The starting design is a nanobody (VHH) that sits across several strands and the adjoining loops of its target, a DUF736 domain-containing protein from Alphaproteobacteria.

Target sequence: MATIGTFSQKEGKWTGTIRTMTINVKAQMVPVAEPVEDGPAFRIFAGGAELGAAWREESKDGETPYLAVKLDDPGFDKPIRAAFFEKEEDGSGVLVWNRQKLN

Starting nanobody: EVQLVESGGGLVQPGGSLRLSCAASGFLIRENFMSWVRQAPGKGLEWIGRITVVALLAYNPSLKSLVTISRDNSKNTLYLQMNSLRAEDTATYYCAKDNLIIDSDGLEPLMDYWGQGTTVTVSS

Computed backbone of the complex, before any changes:
């Protein structure tokens, strides 16, 4: 399990950095003004490029709310799936990734 | 090597309070999900609660009024405060380091490293 991003919130927008061995970008998660059922809560940008989106979810055991993040770009071999955890009290958040099991 | 050592267990009277500690080594608790779980004699495991990397807390709804989870990142230590203890709270209490499965089907926390436990006996 790795933290691949750290973010801060102001006025509903998350701003931060996504950093891996091959990705090192400043990114923003911008709230969707009129979210629809099953639609994303945020769109994710790096500069002028849309990198992906985030959906509000709960863990399979129902106990942990999170944002399900999907990042995709023509330069990726495949989409990156990650979980974002927000702390409302101080406006901080982290993007967490883990390698999927091969079974 | 990942190591978790629980302490603070013992004998306590009904209505009493106890704080359990879990000293972690080989990893940083601030970078992981951490859980408390207990096992009463002759019973299965019962999940108590979890603290996330952002200190978000989740509790078993049946225990939420009785317990508080906290951590001290500078001491790399997890805590379980228990209040208003009852005989049914007699159990071995374990801390655990959670792994996360993150895929298109969602997020699944799984406890993959455990301590040896500390025993709490609630008895008049």
């Amino acid at each position: 399990m790795a933290t691949i991003g750290t973010f801060s919130q102001k006025e509903g927008k998350w701003t931060g950095t996504i950093r891996t061995m091959t990705i090192n970008v400043k990114a923003q998660m911008v709230p969707v003004a009129e979210p629809v059922e099953d639609g994303p809560a945020f769109r994710i940008f790096a500069g002028g490029a849309e990198l992906g989106a985030a959906w509000r979810e709960e863990s399979k055991d129902g106990e942990t709310p999170y944002l399900a993040v999907k990042l995709d770009d023509p330069g990726f071999d495949k989409p990156i799936r990650a979980a974002f955890f927000e702390k409302e009290e101080d406006g901080s958040g982290v993007l967490v990734w883990n390698r999927q099991k091969l079974n | 090597e990942v190591q978790l050592v629980e302490s603070g267990g013992g004998l306590v009277q009904p209505g009493g309070s106890l704080r359990l500690s879990c000293a972690a080594s080989g990893f940083l608790i601030r970078e992981n999900f951490m859980s408390w779980v207990r096992q009463a004699p002759g019973k299965g495991l019962e999940w108590i609660g979890r603290i996330t990397v952002v200190a978000l807390l989740a509790y078993n709804p049946s225990l939420k009024s009785l317990v508080t989870i906290s951590r001290d990142n500078s001491k790399n230590t997890l805590y379980l405060q228990m209040n208003s203890l009852r005989a049914e709270d007699t159990a071995t209490y374990y801390c655990a380091k959670d792994n996360l499965i993150i895929d298109s089907d969602g997020l699944e926390p799984l406890m993959d490293y455990w301590g040896q436990g500390t025993t709490v006996t609630v008895s008049s």

Residues are numbered sequentially along each chain, not by an antibody scheme. The binder's F33 in CDR1, V54 in CDR2, and L100 and L107 in CDR3 gather around target F85, while binder I102 lies against target A82, V96 and W97. Alongside, CDR2, CDR3 and framework W47 meet the target loop running from S59 to T64. All structures and outcomes here are computed rather than measured, with each effect drawn from a comparison of predicted interfaces. Each trial mutates the incumbent, the best design so far, and is judged against it.

Trial 1 makes V54W in CDR2, where the valine rests against target F85, K87 and V94. The result is a large predicted loss. The variant cannot be placed on the target with confidence, so its contacts are unknown. A likely reason is that the bulky indole does not fit a space that accommodates valine.

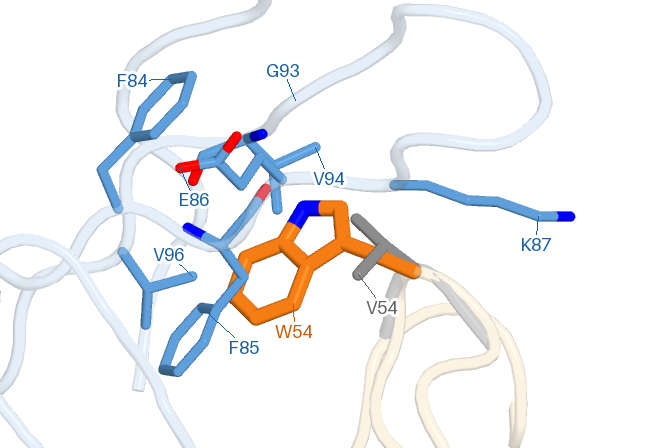
V54W laid onto the earlier design's pose near target F85, K87 and V94, with the old side chain gray, the new one orange and target residues blue. Here and below, any dashes link polar atoms that lie close in one sampled model; the text counts only contacts that most of the models share.

Trial 2 tests L56Y, replacing a CDR2 leucine that leans on target P65. This mutation is predicted to boost binding greatly, and the variant becomes the incumbent. The tyrosine has the same partner, P65. Aromatic rings often stack well against proline, so the gain plausibly comes from a better fit at an existing contact.

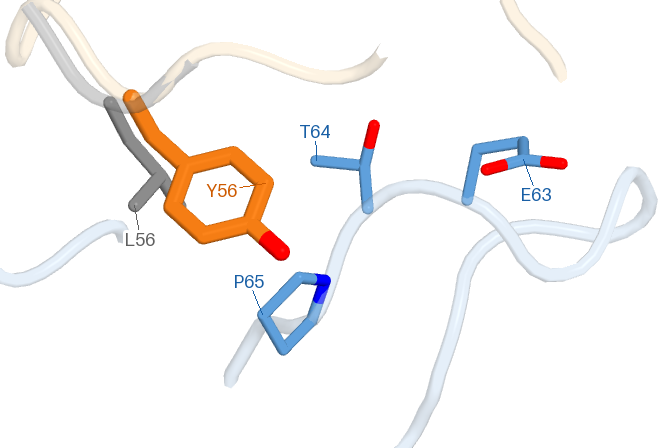
L56Y beside target E63, T64 and P65.

Trial 3 pairs A58F in CDR2 with D103G in CDR3. The alanine touches target E63, and the aspartate touches target Q100. Predicted binding is sharply reduced, and no reliable arrangement of the complex emerges. Phenylalanine may crowd the target loop, or glycine may make CDR3 too flexible, but the two effects cannot be separated.

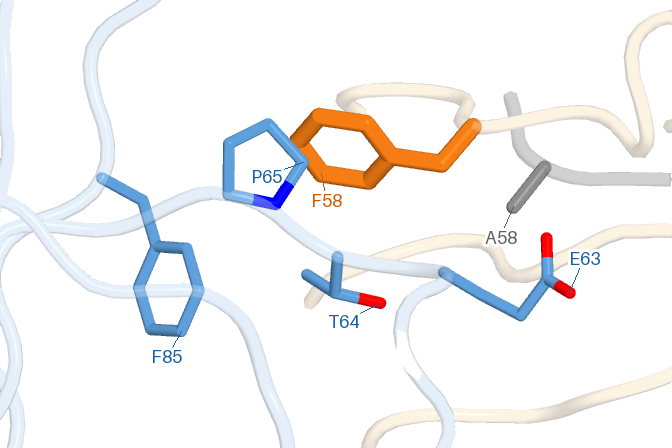
A58F with target E63, T64, P65 and F85.

Trial 4 introduces V53D at a CDR2 valine that, in the incumbent, lies against target F85. It is predicted to diminish binding severely, leaving the nanobody's placement uncertain. A carboxylate beside a phenyl ring would give up water without gaining a polar partner, which probably accounts for the cost.

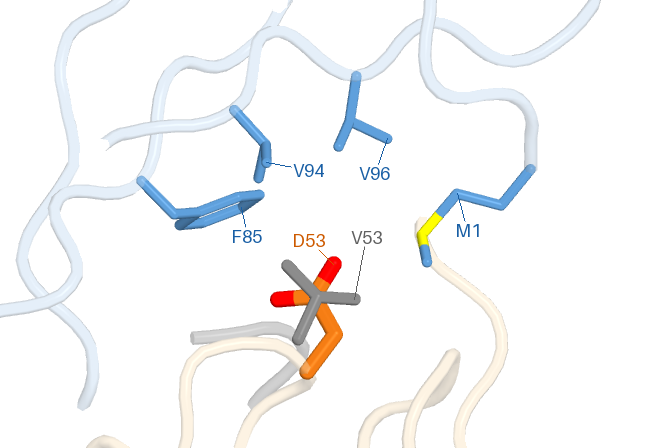
V53D near target M1, F85, V94 and V96.

Trial 5 combines V53I, at the same valine beside target F85, with N99Y, at a CDR3 asparagine that hydrogen-bonds to target N98. Predicted binding is essentially unchanged, and the incumbent stays. The isoleucine keeps target F85 and reaches V94. The tyrosine lies against target N98 and K101 and hydrogen-bonds to the backbone of target R99 and K101, while binder E108 gains a salt bridge with target K60. Added contacts need not add up to an advantage, although one mutation could also be offsetting the other.

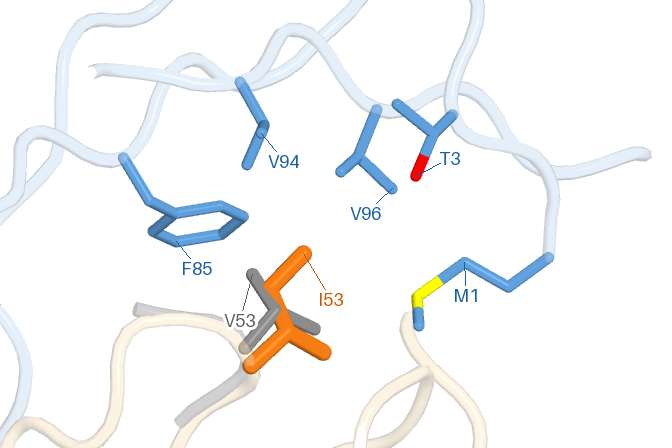
V53I among target M1, T3, F85, V94 and V96.

Trial 6 moves to CDR1 with E31Q, where the glutamate only grazes target M1. There is no appreciable predicted gain or loss, so the mutation is not kept. Glutamine grazes M1 in the same way, suggesting that the negative charge matters little at this edge of the interface.

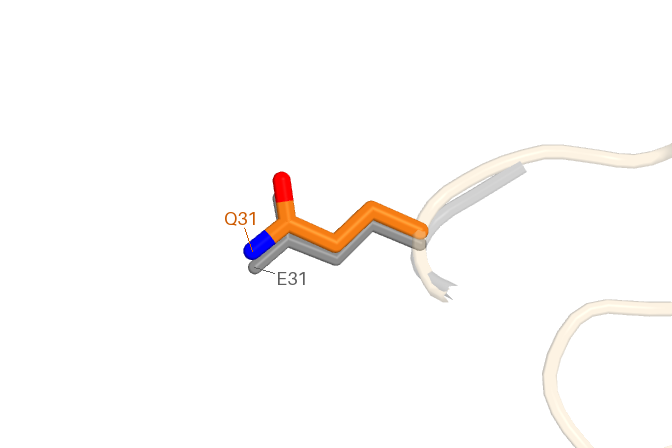
E31Q, with no target residue near enough to be drawn.

Trial 7 makes V53Y and N99Q together, changing the valine next to target F85 and the asparagine bonded to target N98. A large predicted loss follows, with no dependable model of the complex. Tyrosine may be too big for position 53, or the longer glutamine may misplace the hydrogen bond. Neither is tested alone, so the cause remains open.

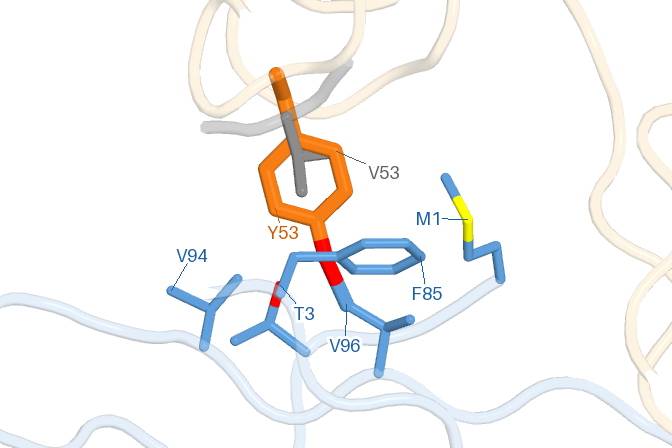
V53Y with target M1, T3, F85, V94 and V96.

Trial 8 tests D105S in CDR3, where the aspartate makes only glancing contact with target K60. Predicted binding holds about level, and the incumbent is retained. The serine forms a hydrogen bond to K60. That bond may merely compensate for the lost attraction between opposite charges, especially if water competes for the lysine.

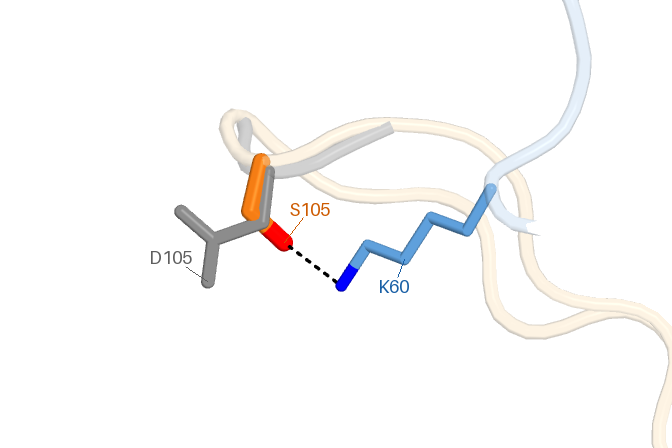
D105S next to target K60.

Trial 9 introduces Y59D at a CDR2 tyrosine that just brushes target E63. Predicted binding is greatly reduced, and the variant has no trustworthy position on the target. So faint a contact does not explain so large an effect. The aspartate might be repelled by the acidic E63, or the ring might be needed to support the nanobody's own structure.

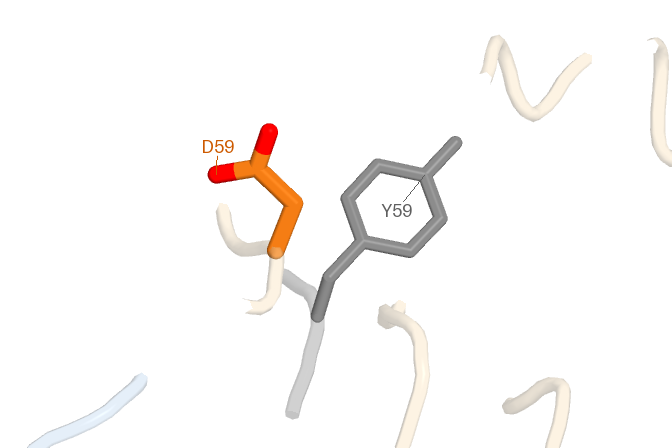
Y59D, with no target residue within drawing range.

Trial 10 changes two CDR3 leucines, with L100Y and L107Y. Binder L100 contacts target M1 and F85, and its backbone hydrogen-bonds to target N98. Binder L107 nestles against target S59, Y66 and F85, and its backbone bonds to target Y66 and to the backbone of target K60. The pair is predicted to diminish binding heavily, and the modelled complex is too uncertain to yield contacts. Larger, stiffer rings could overfill the space around F85 and pull those backbone bonds apart, though either mutation might be responsible.

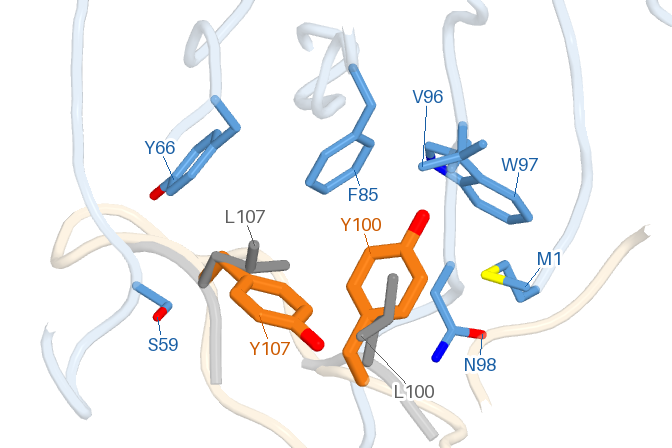
L100Y and L107Y amid target M1, S59, Y66, F85 and N98.

Trial 11 joins E31L in CDR1 with L110Y in CDR3. The glutamate lightly touches target M1, and the leucine has no lasting contact with the target. Predicted binding is improved, and both mutations pass into the incumbent. Binder L31 now skims target M1 and T3, while binder Y110 skims target K101. These marginal contacts hardly explain the gain. Somewhat better coverage of the interface rim is possible, but neither mutation can be credited alone.

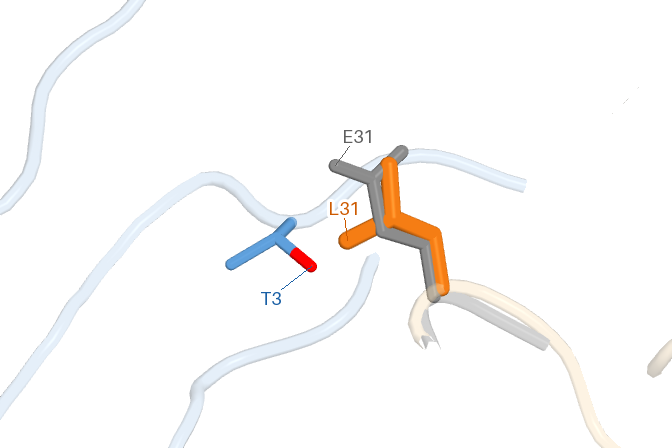
E31L beside target T3.

Trial 12 makes I29V, shortening a CDR1 side chain that has no regular partner on the target. Predicted binding stays much the same, and the incumbent keeps its isoleucine. Valine also finds no partner, and the nanobody apparently tolerates a slightly smaller residue here.

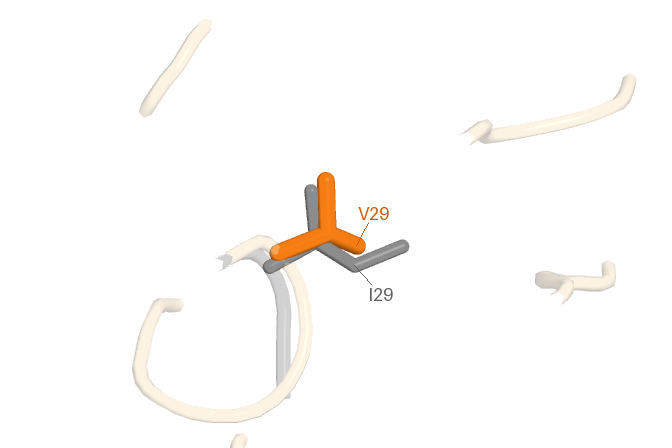
I29V, with no target residue close enough to appear.

Trial 13 tests D98E at the base of CDR3, where the aspartate makes no sustained contact with the target. The outcome is a predicted gain, and this variant takes over as the incumbent. Glutamate makes no sustained contact either, so the interface offers no direct explanation. The longer side chain, with the same charge, may help hold CDR3 in a suitable shape.

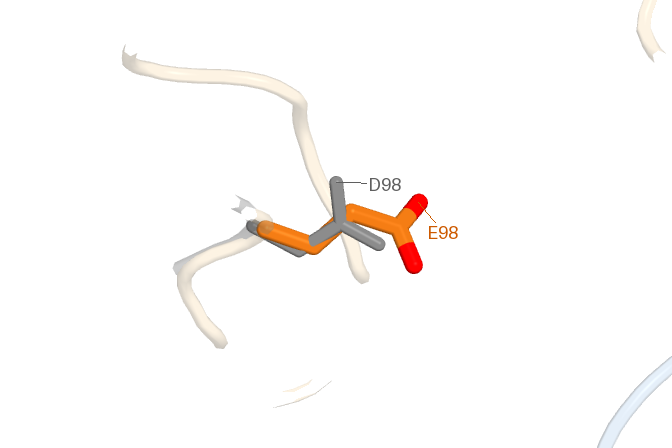
D98E, with no target residue in drawing range.

Trial 14 applies Y56F, removing the hydroxyl from the CDR2 tyrosine that rests on target P65. Predicted binding is effectively unchanged, so tyrosine stays. Phenylalanine rests on P65 too. Read together with trial 2, this suggests that the aromatic ring supplies the advantage over leucine and that the hydroxyl adds little.

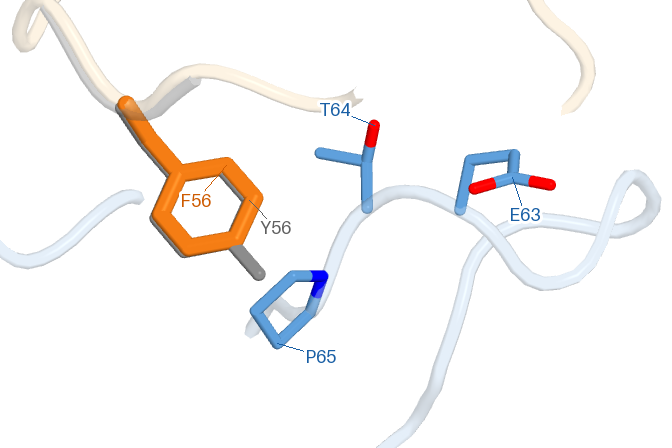
Y56F alongside target E63, T64 and P65.

Trial 15 introduces R50L in CDR2, where the arginine forms a salt bridge with target D61 and a hydrogen bond to target T64. The mutation is predicted to diminish binding and is not carried forward. Leucine retains only a faint touch on T64. Being shorter and nonpolar, it can replace neither polar interaction, which is the likely source of the loss.

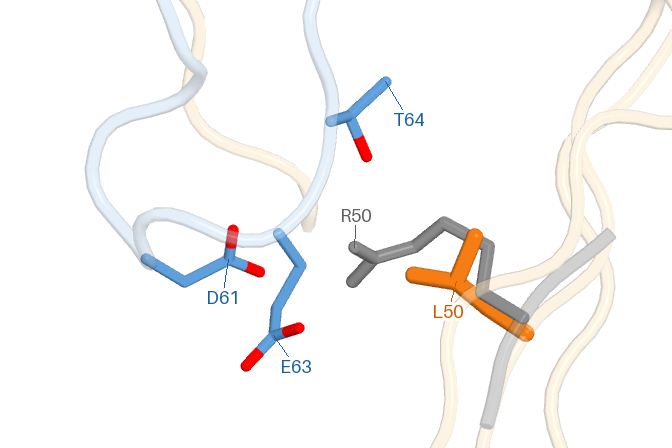
R50L facing target D61, E63 and T64.

Trial 16 makes L57I, at a CDR2 leucine that does not consistently touch the target. It leaves predicted binding about where it is, and the incumbent stands. Isoleucine does not engage the target either, and exchanging these similar side chains probably disturbs little.

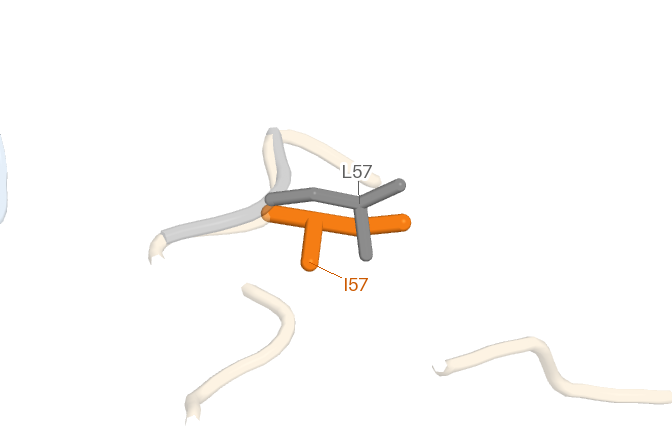
L57I, with no target residue near enough to show.

The best design overall carries L56Y, E31L, L110Y and D98E, and its predicted binding is greatly improved over the start. Its interface is modelled with confidence.

Final nanobody: EVQLVESGGGLVQPGGSLRLSCAASGFLIRLNFMSWVRQAPGKGLEWIGRITVVAYLAYNPSLKSLVTISRDNSKNTLYLQMNSLRAEDTATYYCAKENLIIDSDGLEPYMDYWGQGTTVTVSS

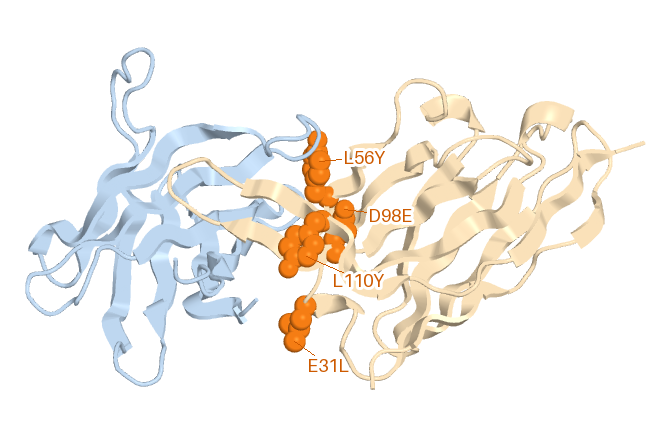
The whole final complex, with the target pale blue, the binder pale orange and the side chains of E31L, L56Y, D98E and L110Y as orange spheres.

Against this target, the predictions favor a close hydrophobic fit around target F85, supplied by binder F33, V53, V54, L100 and L107, with binder I102 covering the neighboring strand surface. Modest aliphatic side chains appear to suit binder positions 53, 54, 100 and 107. Tryptophan at 54 and aspartate at 53 are each best avoided, as are the tested combinations that put tyrosine at 53 or at both 100 and 107. Opposite target P65, the preferred residue at binder position 56 is aromatic, either tyrosine or phenylalanine.

Along the target loop bearing D61 and E63, the predictions favor keeping binder R50 for its salt bridge and hydrogen bond, and binder Y59 over aspartate. They also disfavor A58F combined with D103G. At the margins of the interface and beyond, they prefer binder L31 together with Y110, and glutamate at binder position 98, although none of these makes firm contact with the target.